# Side-chain chemistry at a nanobody interface with a DUF86 protein

The site studied on this bacterial DUF86 domain-containing protein posed a problem of mixed chemistry. Its largely helical surface set acidic, basic and nonpolar side chains close together, so a binder had to cover greasy groups without stripping polar ones of their partners. All structures and binding outcomes here were computed, and none was measured.

Target sequence: MGFVCGCASVCCGRLCVSSRDWIHWVRDILEAIGDIQEYTQGLDPDTFASNKRTLHAVVYCLIVIGEAERHIPEDVKARHPDAPWHSMRGMRNFLVHEYPWVSPSVIWETATKNLPPLVEPLQRMIEAEA

Starting nanobody sequence: QVQLVESGGGPVEAGGSLRLSCAASGRTFDLYDMAWFRQAPGKEREFLSVLFALIDIASIADSVKGRFTMSRDPAKITVYLQMNGLKPEDTAVYYCAAIYDSDDDDSTNAESYDDWGQGTQVTVSS

Residues are numbered sequentially along each chain, not by an antibody scheme. Mutations always refer to the nanobody, and each candidate was built on, and compared with, the best design so far.

## CDR3 and CDR2 across the helical face

The first candidate carried D104->Y in CDR3, where the aspartate only grazed target H86 and R89. Computed binding went down. The tyrosine reached target N93, but binder D103 and D105 lost polar bonds to target R89, which probably outweighed the gain.

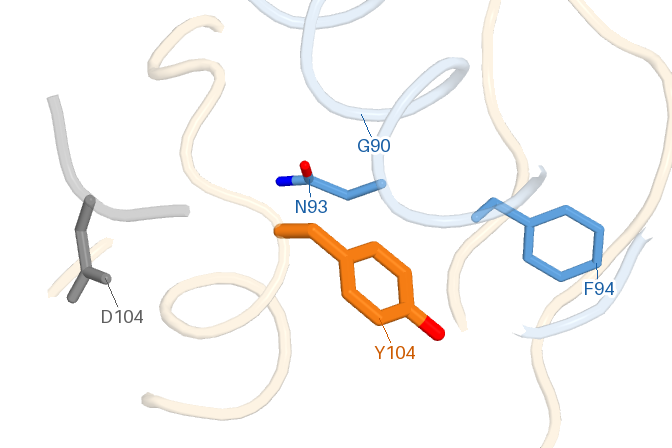
D104->Y near target G90, N93 and F94, with the old binder laid onto the new pose; in the close-ups, old side chains are gray, new ones orange and target residues blue. Each close-up shows one of several predicted models, with close polar atoms joined by dashes; the text goes by what most predictions agree on, which may be fewer bonds.

F52->W + L54->T altered CDR2. F52 had rested on target G90 and F94, while L54 lay among P84, S87, M88, M91 and L115. The pair was expected to hurt badly, and no reliable complex was predicted. A bulkier ring or the loss of leucine's nonpolar reach could have been responsible.

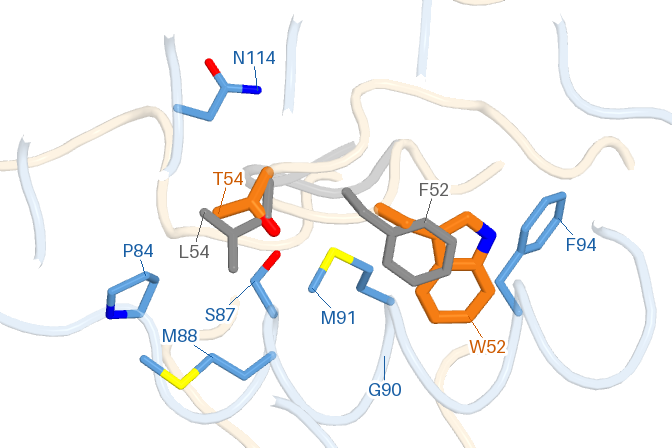
F52->W + L54->T, laid onto the earlier pose, near target S87, M88, M91 and F94.

In CDR3, Y100->L + D101->F replaced a tyrosine that skimmed target H86 and an aspartate close to the like charge of target E74. Computed binding rose, and both mutations were carried forward. L100 met target P81 and P84 and formed a backbone-to-backbone hydrogen bond with H86, while F101 covered K77, A78, P81 and W85. Better packing and relief of repulsion were both plausible causes.

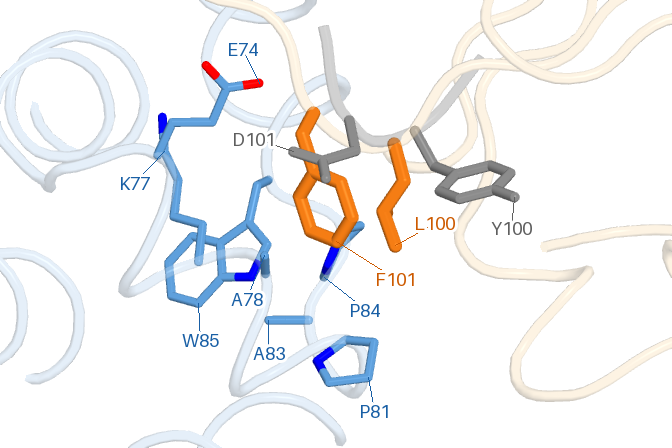
Y100->L + D101->F beside target E74, K77, P81 and W85.

Next came A53->G + I55->L in CDR2. The backbone of A53 had bonded to target S87, and I55 had touched M91 and L95. Computed binding fell steeply, although G53 kept that bond and L55 added target F94 and V106. Glycine may have loosened the loop, but the pairing left the cause open.

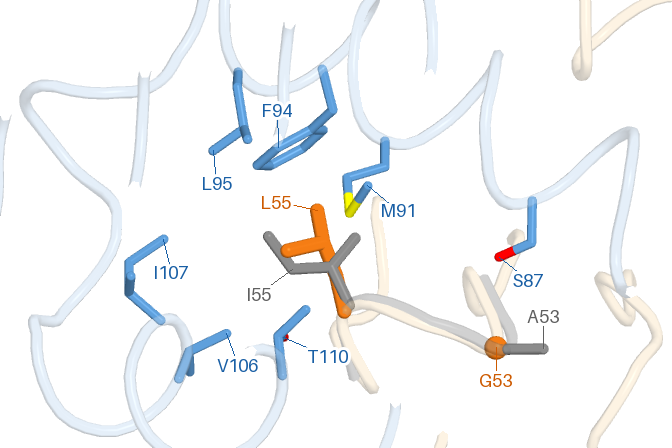
A53->G + I55->L with target S87, M91, F94 and L95.

## The proline loop and the nonpolar patch

L31->N changed a CDR1 leucine lying against target D82, A83 and P84. This was expected to help, and the asparagine was retained. It stayed against A83 and P84 while hydrogen-bonding to the backbone of P81 and D82. An amide probably suited the loop's exposed peptide groups, which leucine could cover but not satisfy.

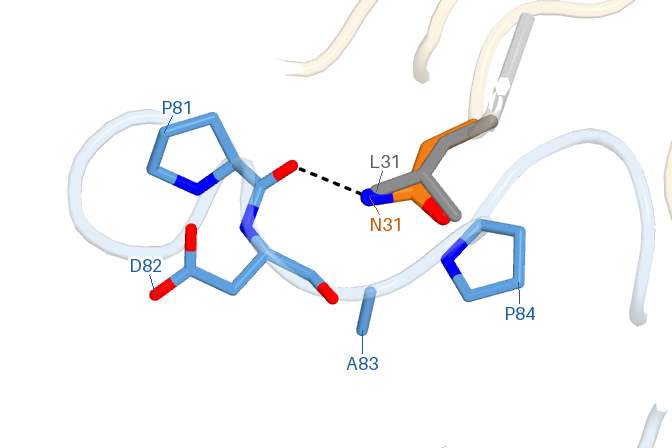
L31->N at the target loop from P81 to P84.

I55->L was then tried alone, at a residue touching target M91, L95 and V106. Computed binding declined. Leucine kept those partners and added F94, so the contacts did not explain the loss; isoleucine's branching may have fitted the patch better.

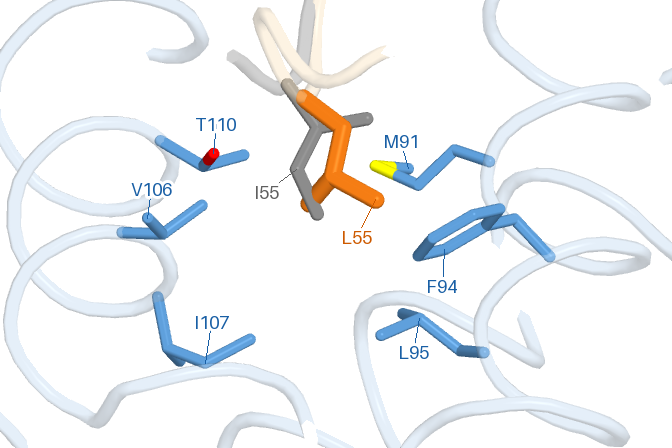
I55->L among target M91, F94, L95 and V106.

F101->V + D104->S shortened the phenylalanine lying on target E74, K77 and A78 and the aspartate at the fringe of R89. A large drop in computed binding followed, with no dependable docking arrangement. Valine may have been too short for that surface, though the serine could also have contributed.

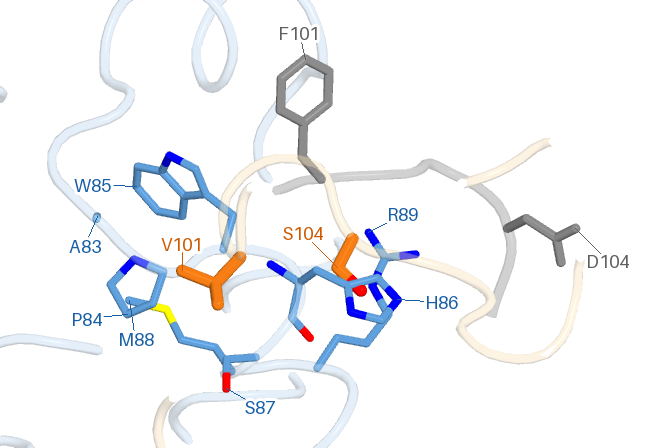
F101->V + D104->S, laid onto the earlier pose, near target W85, H86 and R89.

L100->Y restored the original tyrosine where leucine touched target P81 and paired its backbone with H86. The reversion was expected to hurt severely. Tyrosine made only glancing contact with H86, the backbone bond disappeared, and binder T28 lost its hold on P81. This suggested that leucine mattered in its own right, perhaps by letting the backbones approach.

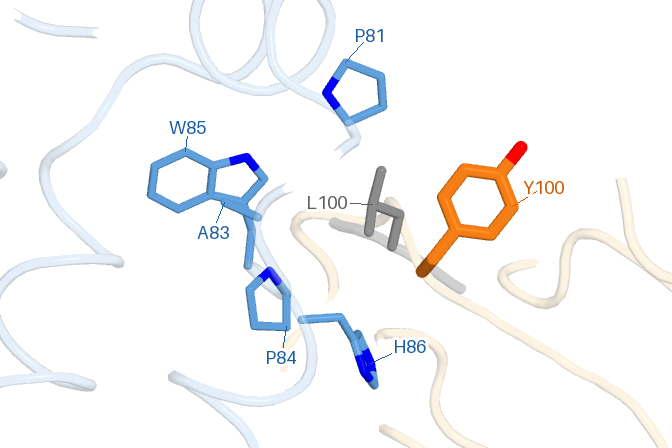
L100->Y near target P81, W85 and H86.

F52->Y added a hydroxyl to the ring over target G90 and F94. Computed binding was essentially unchanged, and phenylalanine stayed. Tyrosine kept the same partners, its hydroxyl apparently adding little.

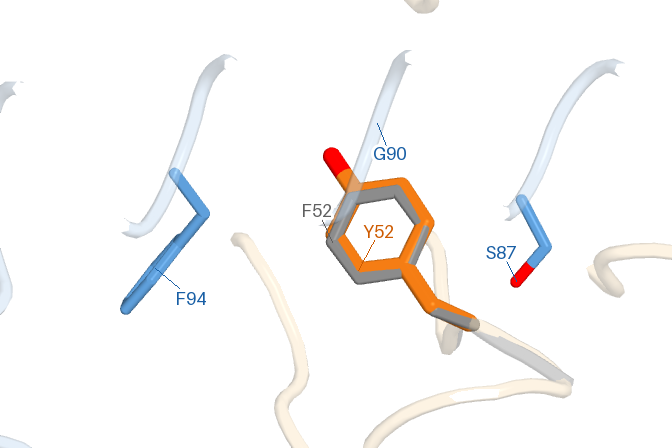
F52->Y beside target S87, G90 and F94.

T28->N + I57->V spanned CDR1 and CDR2. T28 had touched target P81 and D82 and bonded to the P81 backbone, and I57 had contacted F94, V102 and V106. Computed binding went up, making this the best design so far. N28 reproduced the threonine's contacts, V57 kept only F94, and framework K76 gained a hydrogen bond to target N114, while binder N31 lost its bond to P81. A small settling of the interface was possible, but neither mutation could be credited separately.

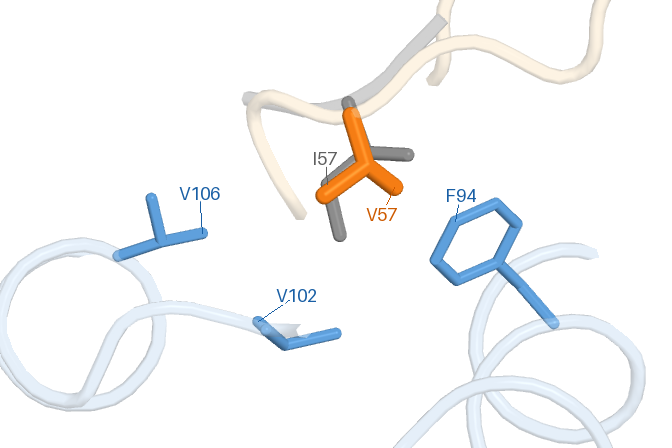
I57->V with target F94, V102 and V106.

## The surface around H86 and its flanks

L100->K put a charge in place of the leucine that met target P81 and the H86 backbone. It was expected to hurt. Lysine kept both interactions and bonded to the P81 backbone, but binder N28 lost its own bond there, so the two may have competed.

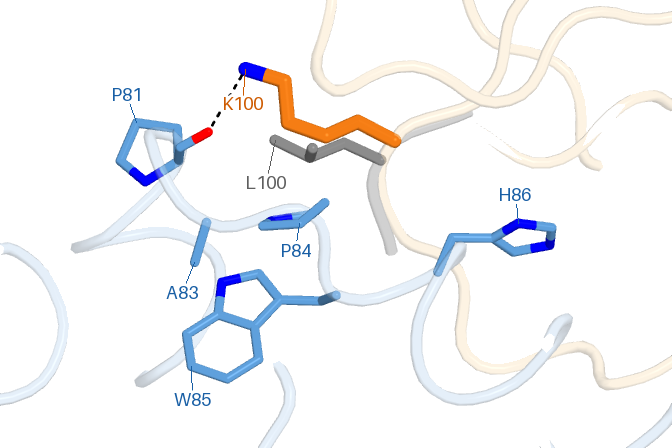
L100->K near target P81, W85 and H86.

D56->M + L100->Y removed a CDR2 aspartate near the like charge of target E109, along with the leucine at P81 and H86. Computed binding dropped sharply. Methionine made only marginal contacts, and tyrosine bonded to the backbone of target P81 and A83 but again lost the H86 pairing. Tyrosine's earlier result made it the likelier cause, masking any effect of removing the charge.

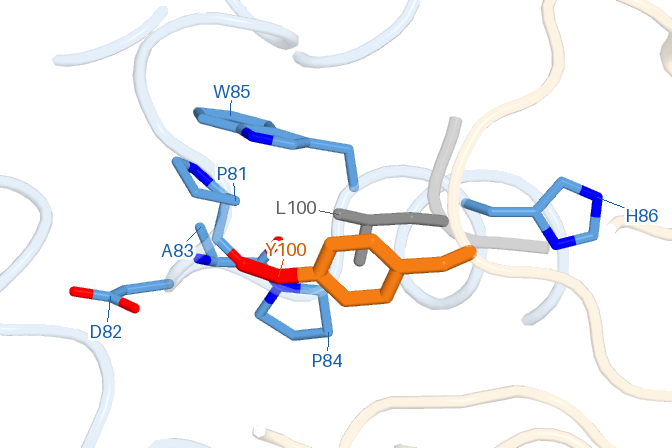
L100->Y beside target P81, A83 and H86.

With F52->Y + I99->V, the residues changed were the ring on target G90 and F94 and a CDR3 isoleucine against H86. Computed binding held level, and neither mutation was adopted. Both new residues kept their partners, suggesting that isoleucine's extra carbon was dispensable.

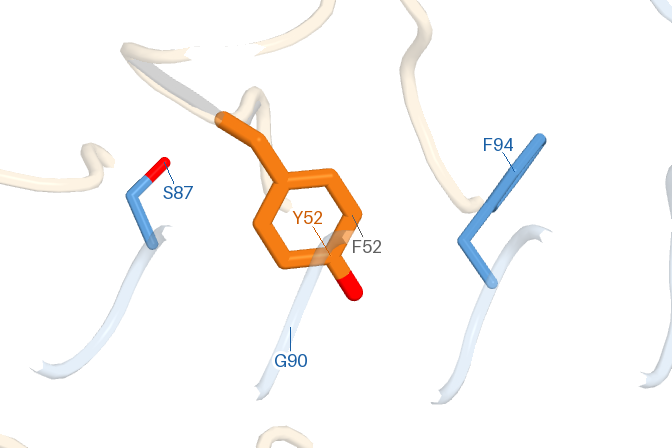
F52->Y near target S87, G90 and F94.

L54->G + D103->E altered two different contacts. L54 had nestled among target P84, M88, M91 and L115, its backbone bonded to S87, T110 and N114; D103 had lain against E74, bonded through its own backbone despite the like charge. The combination was expected to hurt greatly. The nanobody docked differently, with G54 just brushing S87 and E103 just brushing target R70. Loss of the leucine anchor was a likely reason, though it was not isolated.

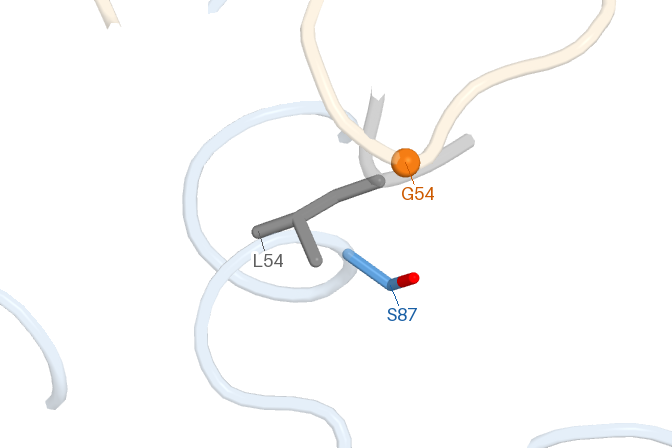
L54->G near target S87, with the old binder laid onto the new pose.

F52->Y + L100->F changed the ring over target G90 and F94 and the leucine at P81 and H86. Computed binding went down. Y52 added target H86, and F100 added W85 while keeping the backbone pairing, but binder N28 and N31 lost their existing bonds to the proline loop, only partly offset by a new one from N31 to P81. Since F52->Y alone had been neutral, F100 probably disturbed CDR1.

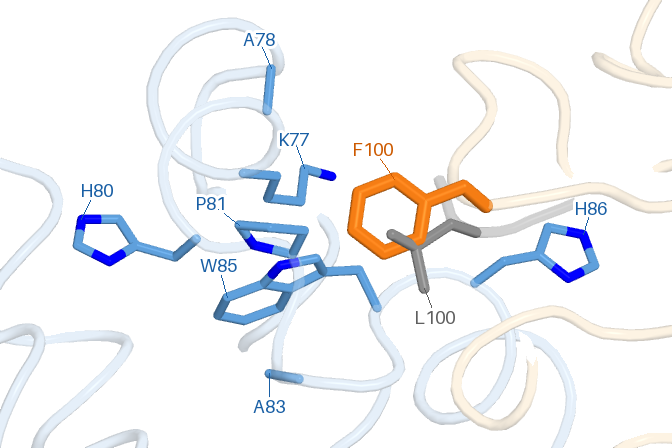
L100->F among target K77, P81, W85 and H86.

F101->R replaced the ring covering target E74, K77, A78 and W85. Computed binding scarcely moved, and phenylalanine was kept. Arginine made only light contact with E74 and H86, while binder S102 gained a hydrogen bond to target E69. That bond, or a positive charge near E74, may have offset the lost packing.

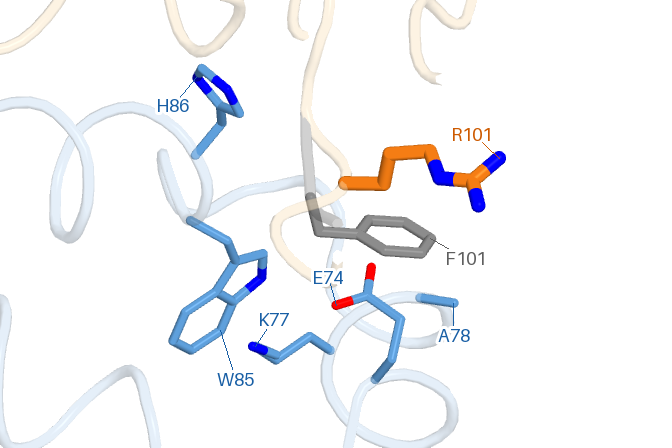
F101->R with target E74, K77, W85 and H86.

L100->V + S102->Y changed the leucine at target P81 and H86 and a serine whose backbone bonded to target R89. Computed binding fell a long way. V100 still bonded to H86, but lost the backbone-to-backbone pairing and left P81. Y102 lay on R89 and G90 without the serine's bond, and binder D33 lost H86. Either mutation might have unseated CDR3.

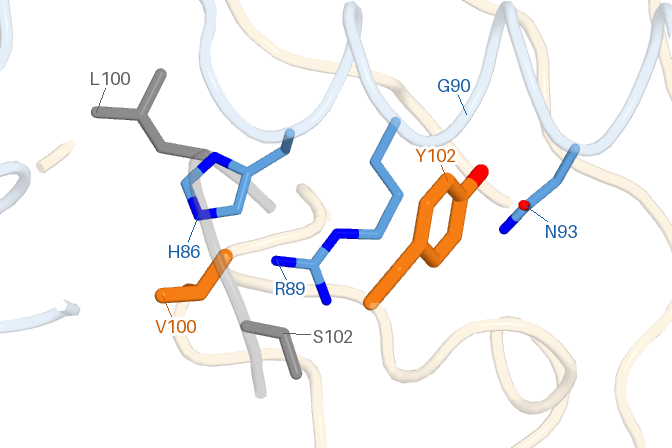
L100->V + S102->Y near target H86, R89 and G90, with the old binder laid onto the new pose.

N31->Y + I55->Y replaced the asparagine bonded to the target D82 backbone and the isoleucine on M91, L95 and V106. The pair was expected to hurt heavily, and no trustworthy complex emerged. Either ring might have been too large for its position.

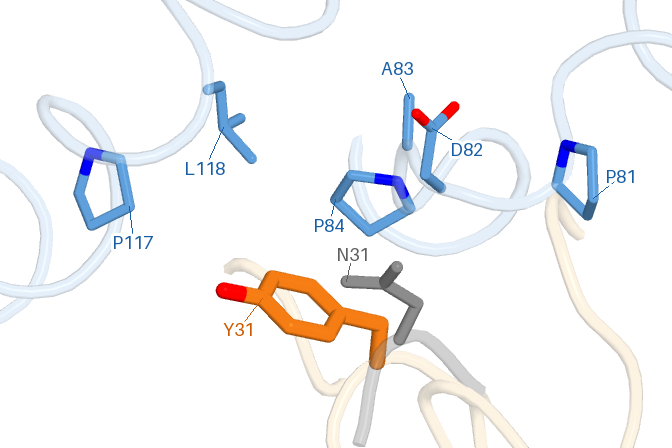
N31->Y, laid onto the earlier pose, near target P81, D82, A83 and P84.

## What the predictions favored at this site

The best design overall carried T28->N + L31->N + I57->V + Y100->L + D101->F. Its computed binding was far above that of the starting nanobody, and its interface was predicted with confidence.

Final sequence: QVQLVESGGGPVEAGGSLRLSCAASGRNFDNYDMAWFRQAPGKEREFLSVLFALIDVASIADSVKGRFTMSRDPAKITVYLQMNGLKPEDTAVYYCAAILFSDDDDSTNAESYDDWGQGTQVTVSS

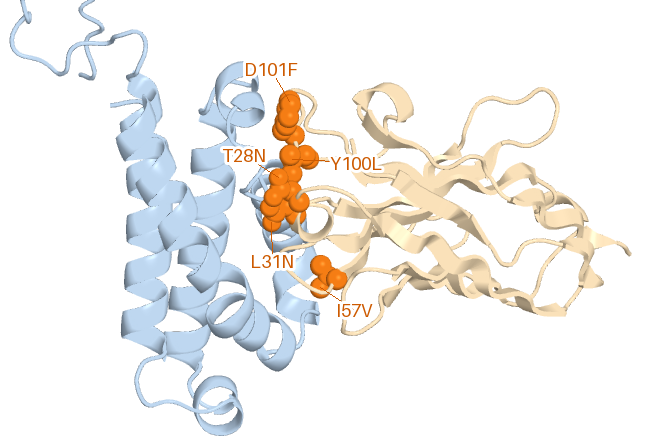
The final complex, with the target pale blue, the binder pale orange and the side chains that differ from the start as orange spheres.

The predictions favored a nonpolar CDR2 core, with L54 against target M88, M91 and L115, isoleucine at 55, and phenylalanine or tyrosine at 52 over target F94. At the proline loop they favored small hydrogen-bonding side chains in CDR1, most clearly N31. In CDR3, leucine at 100 was preferred to every alternative tried, contacting target P81 and pairing its backbone with H86. Position 101 accepted phenylalanine or arginine, and 99 isoleucine or valine. Around this core, binder D33 bonded to target H86 and S87, and D105 formed salt bridges with R70 and R89.

The predictions argued against aromatic or charged replacements at 100, leucine at 55 and tyrosine at 104. Shrinking L54, placing glycine at 53, valine at 101 or tyrosine at 31, 55 or 102 also looked risky, although these were tested only in pairs. Added contacts seldom paid when they displaced existing hydrogen bonds to the proline loop, H86 or R89.